Fitting a nanobody to a helical face of a DUF7716 protein

The site on this DUF7716 domain-containing protein from Burkholderiales mixes oily and aromatic side chains with charges of both signs. A binder has to cover the former without stranding the latter away from water or a partner. These binding effects, and the structures behind them, are computed and await experimental confirmation.

Target: MKTYRSVQDLLDELDSLDWDSALFVDHRAWMADPWHAEILLLEGDDELEDVAPGTHLPKIAKSRNMRQLFDMQTFRGIVEFERRRNSTASLADIVFAVNYYREMDDFYDPQD

Starting nanobody: EVQLVESGGGLVQAGGSLRLSCVASGIDVSSSYMAWYRQPPGNERDWVATIFLSSIYYADSVKGRFTVSRDNAKNTLYLQMNSLEPEDTATYYCWDLKGDIWGQGTLVTVSS

Co-folded model of the target and the binder:
């Protein structure tokens, strides 16, 4: 597993991360300060399948009061779509697009 | 350009109520990721609440006492503060994620 202390540090490694991983956050911390919210990366079956009883939530995420933000495939898709739409996308543009997808279950596209 | 202007602060006795306003221009509050923060005298800025689309999140210290709402026709974000305590004394700011823009703040003083 890995822990990121900023979304920028996560984005800097994004292309090297395993497709079979998922991202977890404390949703209240994320909504309060997405720049500095701790992000937990869990990788592979051993980490992702070690779940709390009666749930699909990994025990280590639960112990940190975290919930899944996205699986890696979806998260990369959101970032890639925003960067193709806006070649100069800022960190704020990326975070907005991520939170839009969380609310709408669809990519952010103001031209749609 | 994005501008945020807070108002409604003042002196209030403990147990009282105030409503703060954040008038926005250059953004549409109905679709913006916005938050309220506060800075107690001599301390760091603390998160109070976040609103985005249909979701609203509150800090534990204000939950049940403070309510965030919008008036889309006036492009204004509100913070209704009830059951005020001396610990709520602070300068209150509104913030917009996408622009990374803060208002000038409005001072709330809660006396015992």
């Amino acid at each position: 597993m890995k822990t990121y202390r900023s979304v920028q540090d996560l984005l800097d490694e994004l292309d090297s991360l395993d497709w079979d991983s998922a991202l977890f956050v404390d949703h209240r911390a994320w909504m309060a300060d997405p720049w500095h919210a701790e992000i937990l990366l869990l990788e592979g079956d051993d980490e992702l399948e070690d779940v709390a009883p009666g749930t699909h939530l990994p025990k280590i995420a639960k112990s940190r009061n975290m919930r899944q933000l996205f699986d890696m495939q979806t998260f990369r898709g959101i970032v890639e779509f925003e960067r193709r739409r806006n070649s100069t996308a800022s960190l704020a543009d990326i975070v907005f697009a991520v939170n839009y997808y969380r609310e709408m279950d669809d990519f952010y596209d103001p031209q749609d | 350009e994005v501008q945020l202007v807070e108002s409604g602060g003042g002196l209030v006795q403990a147990g009282g109520s105030l409503r703060l306003s954040c008038v926005a221009s250059g953004i549409d509050v109905s679709s913006s990721y916005m938050a309220w923060y506060r800075q107690p005298p001599g301390n760091e800025r603390d998160w109070v609440a976040t609103i985005f689309l249909s979701s609203i999140y509150y800090a534990d210290s204000v939950k049940g006492r403070f309510t965030v709402s919008r008036d889309n026709a006036k492009n204004t974000l509100y913070l209704q503060m009830n059951s005020l305590e001396p610990e709520d004394t602070a300068t209150y700011y509104c913030w917009d994620l996408k622009g990374d823009i803060w208002g000038q703040g409005t001072l709330v003083t809660v006396s015992s």

Numbering runs sequentially along each chain and follows no antibody scheme. All edits are to the binder, and each candidate is built on the running best.

The first candidate changes phenylalanine 52 to tryptophan and tyrosine 57 to histidine, both in CDR2. Phe52 lies against target Phe96, Asn99, Tyr100 and Glu103, and Tyr57 against target Met31. Predicted effect on affinity: strongly detrimental. No reliable complex emerges, perhaps because tryptophan is too bulky here. The starting design remains the running best.

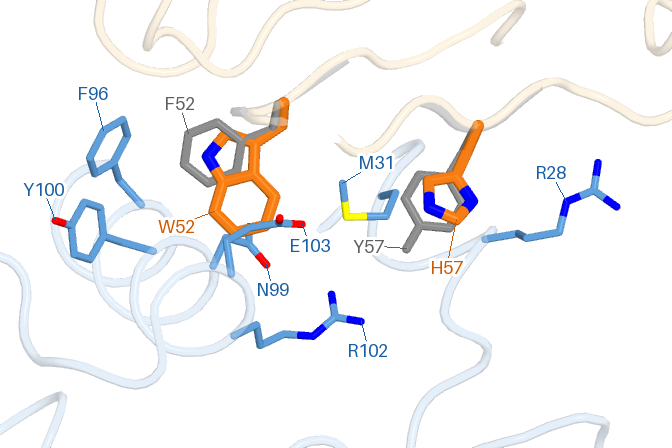
Tryptophan 52 and histidine 57 overlaid on the earlier pose near target Met31, Phe96 and Tyr100, with old side chains gray, new ones orange and target residues blue. Here and below, any dashes link polar atoms that lie close in one sampled model; the text counts only contacts that most of the models share.

Next, tyrosine 57 to histidine comes with serine 31 to glutamine, in CDR1, where Ser31 grazes target Phe96. This variant's predicted binding underperforms the running best, and it is dropped. Both new residues keep the old contacts, but the backbone of binder Tyr58 loses its hydrogen bond to target Arg28, which may explain the decline.

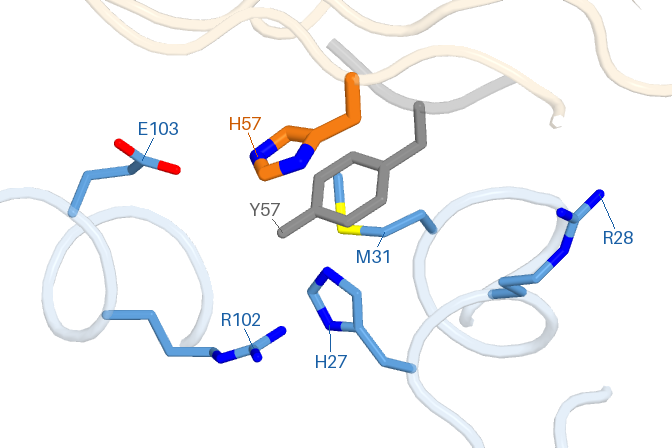
Histidine 57 near target His27, Arg28 and Met31.

Tyrosine 33 to phenylalanine, in CDR1, is paired with leucine 53 to proline, in CDR2. Tyr33 hydrogen-bonds to the target's Met31 backbone and touches its Asn99, while Leu53 meets target Glu103 and Met104. What the pair does, in the model, is sharply reduce binding. With no dependable pose, it is discarded. The missing hydroxyl or proline's backbone constraint could be responsible.

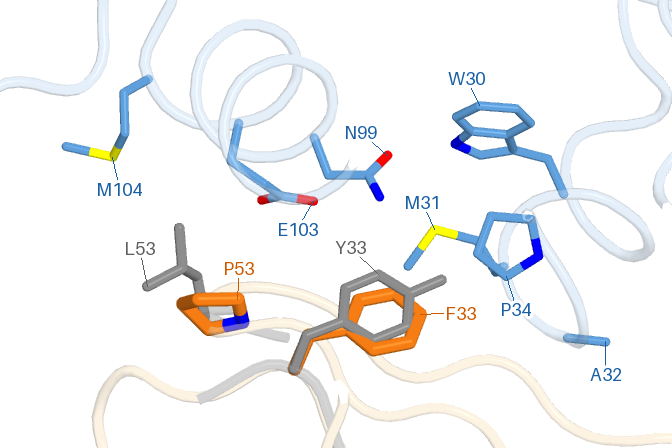
Phenylalanine 33 and proline 53 overlaid on the earlier pose near target Met31, Glu103 and Met104.

The next edits are tyrosine 33 to tryptophan and lysine 98 to arginine. Lys98, in CDR3, forms a salt bridge with target Asp93 and rests on target Phe96, close to the like-charged Arg85. The annotation: probably a better binder, and the new running best. Trp33 gives up the hydrogen bond but extends to target Trp30, Pro34, Val95 and Phe96, while Arg98 keeps lysine's partners. Wider nonpolar coverage is a plausible cause, though neither edit is tested alone.

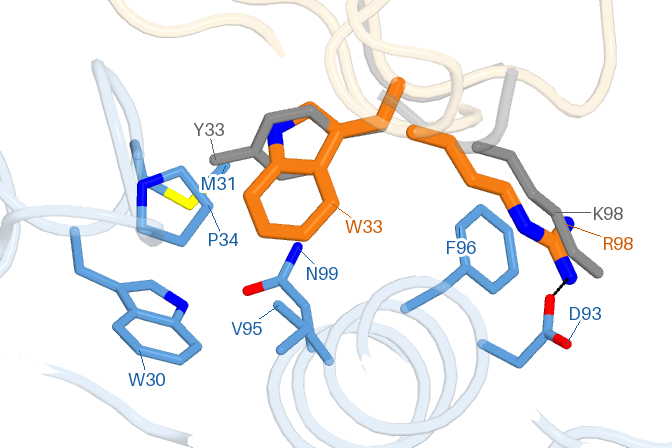
Tryptophan 33 and arginine 98 among target Trp30, Pro34, Asp93 and Phe96.

Phenylalanine 52 to isoleucine accompanies alanine 59 to proline. Phe52 now also touches target Met31, and Ala59 brushes target Arg28. Expected effect on affinity: strongly detrimental, so neither edit stays. The model cannot place this binder with confidence. Isoleucine may cover the helix poorly, or proline may distort CDR2.

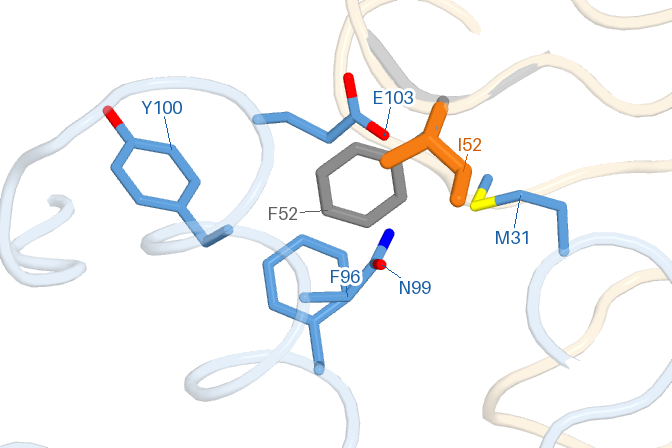
Isoleucine 52 overlaid on the earlier pose near target Phe96, Asn99 and Tyr100.

Tryptophan 33 to glycine and tryptophan 95 to asparagine alter the ring spanning target Met31 and Phe96 and a CDR3 ring against target Asp33 and Trp35. The variant's computed binding falls far below the running best, and it is set aside. No credible pose is found, presumably because so much packing surface is gone.

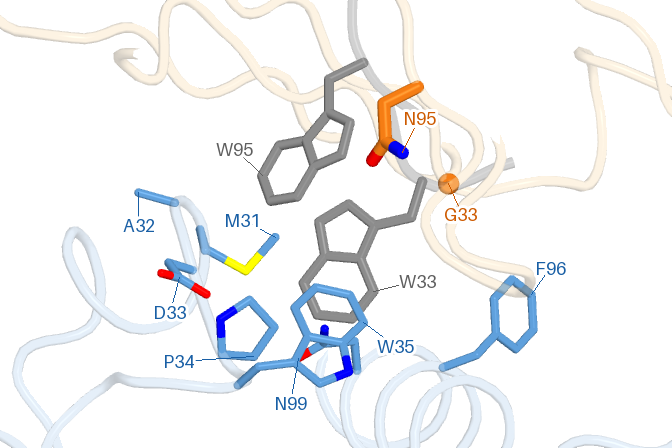
Glycine 33 and asparagine 95 near target Met31, Asp33 and Trp35.

Another candidate combines phenylalanine 52 to tyrosine, tyrosine 57 to phenylalanine and arginine 98 to lysine. Phe52 faces target Tyr100, Tyr57 now hydrogen-bonds to target Glu103, and Arg98 pairs with target Asp93. Together they are predicted to cut binding severely and are not kept. The docking is uncertain, so the cause is open, but a hydroxyl may be hard to accommodate at 52.

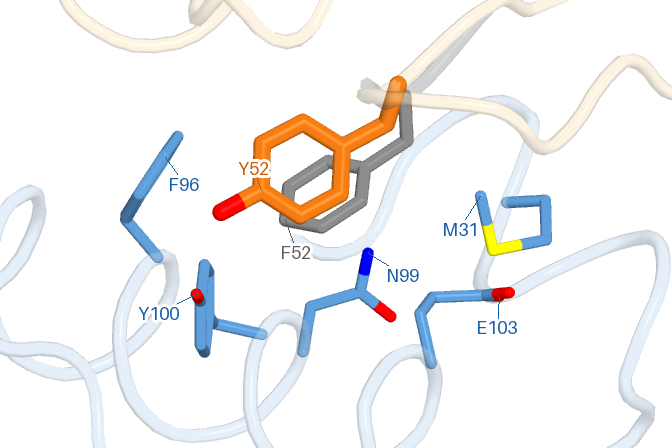
Tyrosine 52 overlaid on the earlier pose near target Phe96, Tyr100 and Glu103.

Threonine 50 to leucine joins arginine 98 to valine. Thr50, in CDR2, hydrogen-bonds to the target's Met31 backbone, and Arg98 holds the salt bridge. The annotation: probably a far worse binder, discarded. No trustworthy complex results. Neither replacement side chain can hydrogen-bond, so polar partners on the target may go unsatisfied.

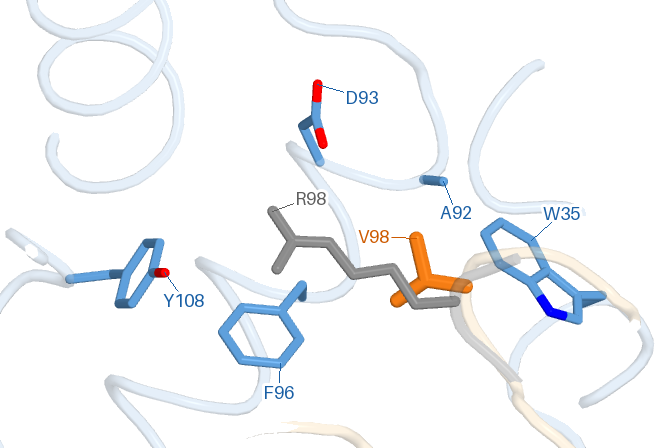
Valine 98 overlaid on the earlier pose near target Asp93, Phe96 and Tyr108.

Phenylalanine 52 to threonine and alanine 59 to glutamate revisit the positions beside target Phe96 and Arg28. Modelled effect on affinity: strongly detrimental, leaving the running best unchanged. Thr52 hydrogen-bonds to target Glu103 but abandons the ring's other partners, and binder Trp33 slips off target Val95 and Phe96. Glu59 only skims Arg28. The polar contact apparently cannot repay the lost packing.

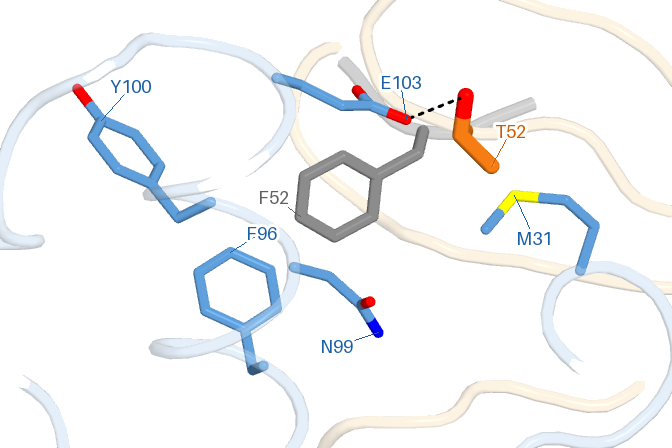
Threonine 52 near target Phe96, Tyr100 and Glu103.

Tryptophan 33 to phenylalanine comes with arginine 98 to lysine, changing the broad contact around target Pro34 and the partner of target Asp93. The variant's predicted binding trails the running best, which stands. Lys98 keeps the salt bridge, whereas Phe33 no longer reaches target Trp30, Pro34 or Val95. That suggests ring size matters at 33.

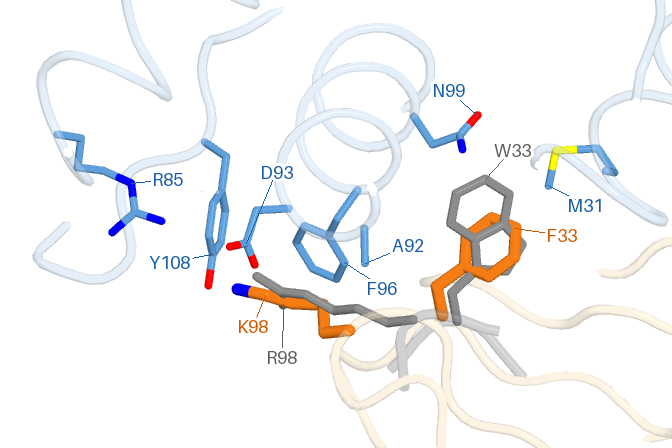
Phenylalanine 33 and lysine 98 near target Met31, Asp93 and Phe96.

Tyrosine 57 to valine is tried with leucine 97 to phenylalanine. Tyr57 touches target His27, Met31 and Glu103. Leu97, in CDR3, touches target Pro34 and makes a backbone hydrogen bond to target Trp35. What these edits do, by prediction, is boost binding, and both are carried forward. Phe97 spreads over target Pro34, Trp35, Ala92, Val95 and Phe96, and Val57 settles against target Arg28 and Met31. Binder Trp33 and Arg98 gain hydrogen bonds to the target's Met31 backbone and Tyr108, respectively. Fuller coverage of the nonpolar patch probably contributes.

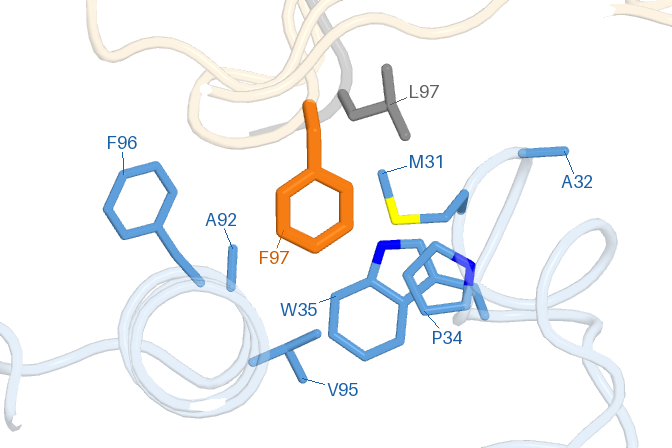
Phenylalanine 97 among target Pro34, Trp35, Ala92, Val95 and Phe96.

Serine 31 to threonine and arginine 98 to serine change a glancing contact with target Phe96 and the link to target Asp93 and Tyr108. The annotation: probably a worse binder, not retained. Thr31 behaves like serine, while Ser98 merely grazes Phe96. Losing the salt bridge and hydrogen bond is the likely cost.

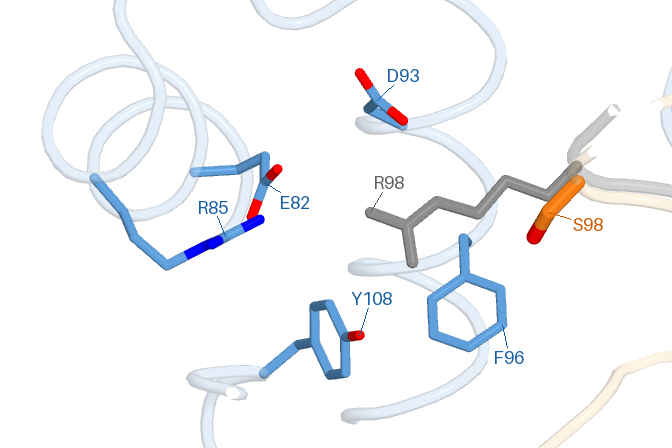
Serine 98 near target Asp93, Phe96 and Tyr108.

Valine 57 to threonine and phenylalanine 97 to tryptophan act beside target Met31 and in the patch around target Trp35. Predicted effect on affinity: strongly detrimental, so both are dropped. The old partners remain, and Thr57 adds a hydrogen bond to target His27. Elsewhere, binder Tyr58 loses its bond to target Arg28, and binder Leu53 leaves target Glu103. The larger ring may shift the pose, but the contacts hardly explain so large a fall.

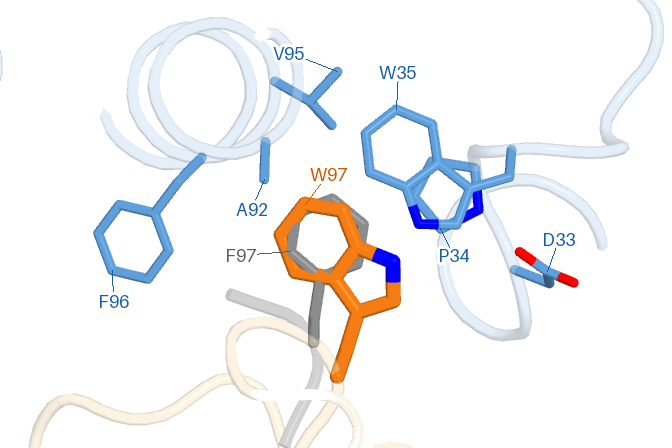
Tryptophan 97 near target Pro34, Trp35 and Val95.

Phenylalanine 97 to leucine and arginine 98 to lysine restore the starting residues opposite target Trp35 and Asp93. This variant's expected binding lags far behind the running best, and it is abandoned. Leu97 misses target Pro34 and Ala92. Lys98 retains only target Phe96, although it reached Asp93 in earlier designs. The two positions may support each other.

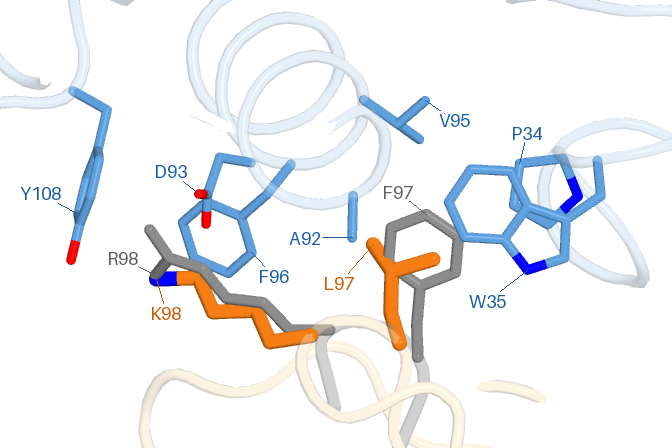
Leucine 97 and lysine 98 near target Trp35, Asp93 and Phe96.

Tryptophan 33 to tyrosine is paired with leucine 53 to proline. Trp33 packs on and hydrogen-bonds to target Met31, and Leu53 lies along target Tyr100, Glu103 and Met104. In the model, the pair greatly reduces binding and is rejected. No convincing pose forms. Tyrosine docked in the starting design, so suspicion falls on the recurring proline.

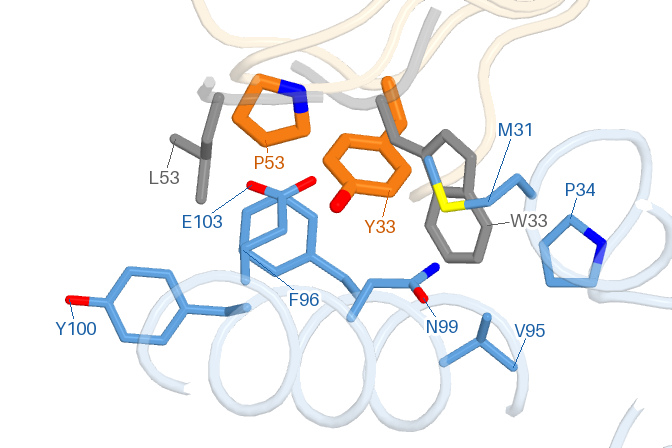
Tyrosine 33 and proline 53 overlaid on the earlier pose near target Met31, Tyr100 and Glu103.

Threonine 50 to leucine returns with phenylalanine 97 to tryptophan, altering the hydrogen bond to target Met31 and the ring against target Trp35. The annotation: probably a far worse binder, not kept. Its placement is unresolved. Each edit has already appeared in a poorly predicted pair, so either could be at fault.

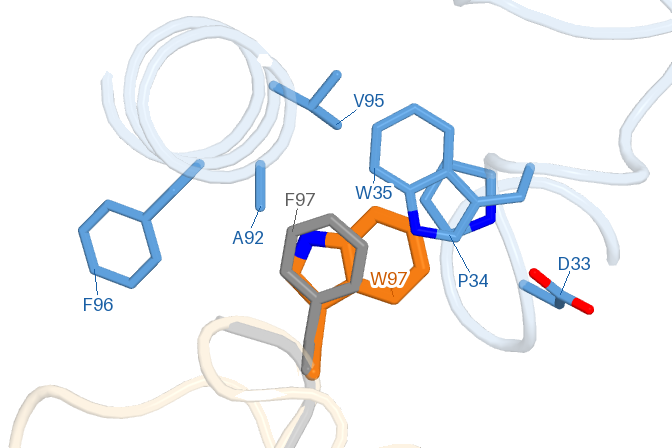
Tryptophan 97 overlaid on the earlier pose near target Pro34, Trp35 and Val95.

Methionine 34 to isoleucine, serine 55 to aspartate and glycine 99 to asparagine come together. Only Ser55, in CDR2, has a steady contact, a hydrogen bond to target Glu103. Computed effect on affinity: beneficial, and all are kept. Asp55 hydrogen-bonds to target His27 and packs against target Met31 and Glu103, despite sharing the latter's charge. Binder Trp95 regains target Asp33, while binder Phe97 leaves target Phe96. The histidine bond may help, but Ile34 and Asn99, still without steady contacts, could act by shaping the loops.

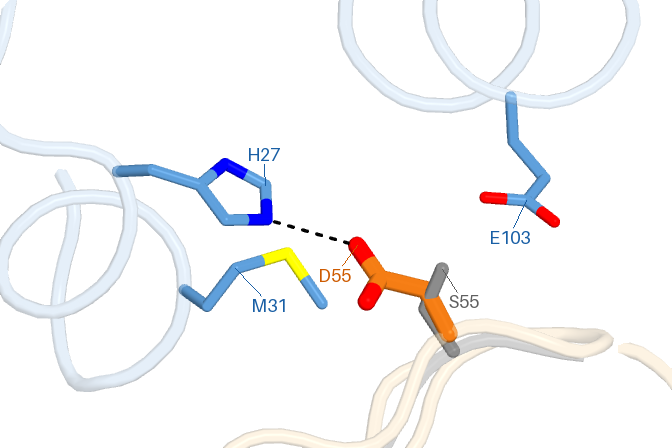
Aspartate 55 near target His27, Met31 and Glu103.

This candidate is the overall best, with a confidently modelled interface and predicted binding far better than at the start.

Final nanobody: EVQLVESGGGLVQAGGSLRLSCVASGIDVSSSWIAWYRQPPGNERDWVATIFLSDIVYADSVKGRFTVSRDNAKNTLYLQMNSLEPEDTATYYCWDFRNDIWGQGTLVTVSS

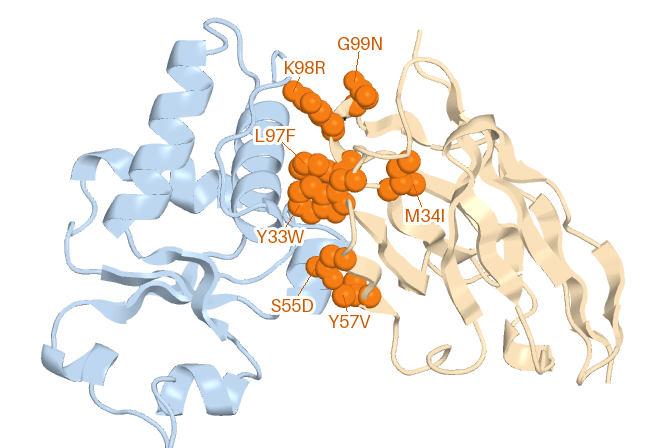
The final complex, with the target pale blue, the binder pale orange and side chains that differ from the start as orange spheres.

The predictions favor well-fitted aromatic rings on the binder: tryptophan at 33 over target Met31, Pro34 and Val95, phenylalanine at 52 against target Phe96 and Tyr100, and phenylalanine at 97 beside target Trp35. Binder Leu53, Val57 and Trp95 extend that packing. Around it, they favor polar partners: Arg98 for target Asp93 and Tyr108, Thr50 and Tyr37 for the target backbone at Met31 and Ala32, Asp55 for target His27, and Asp60 and the Tyr58 backbone for target Arg28.

They disfavor a small residue at 33, every replacement tried at 52, leucine at 50, proline at 53, tryptophan at 97 and a short, uncharged side chain at 98. Because the edits always come in groups, each of these preferences is an inference.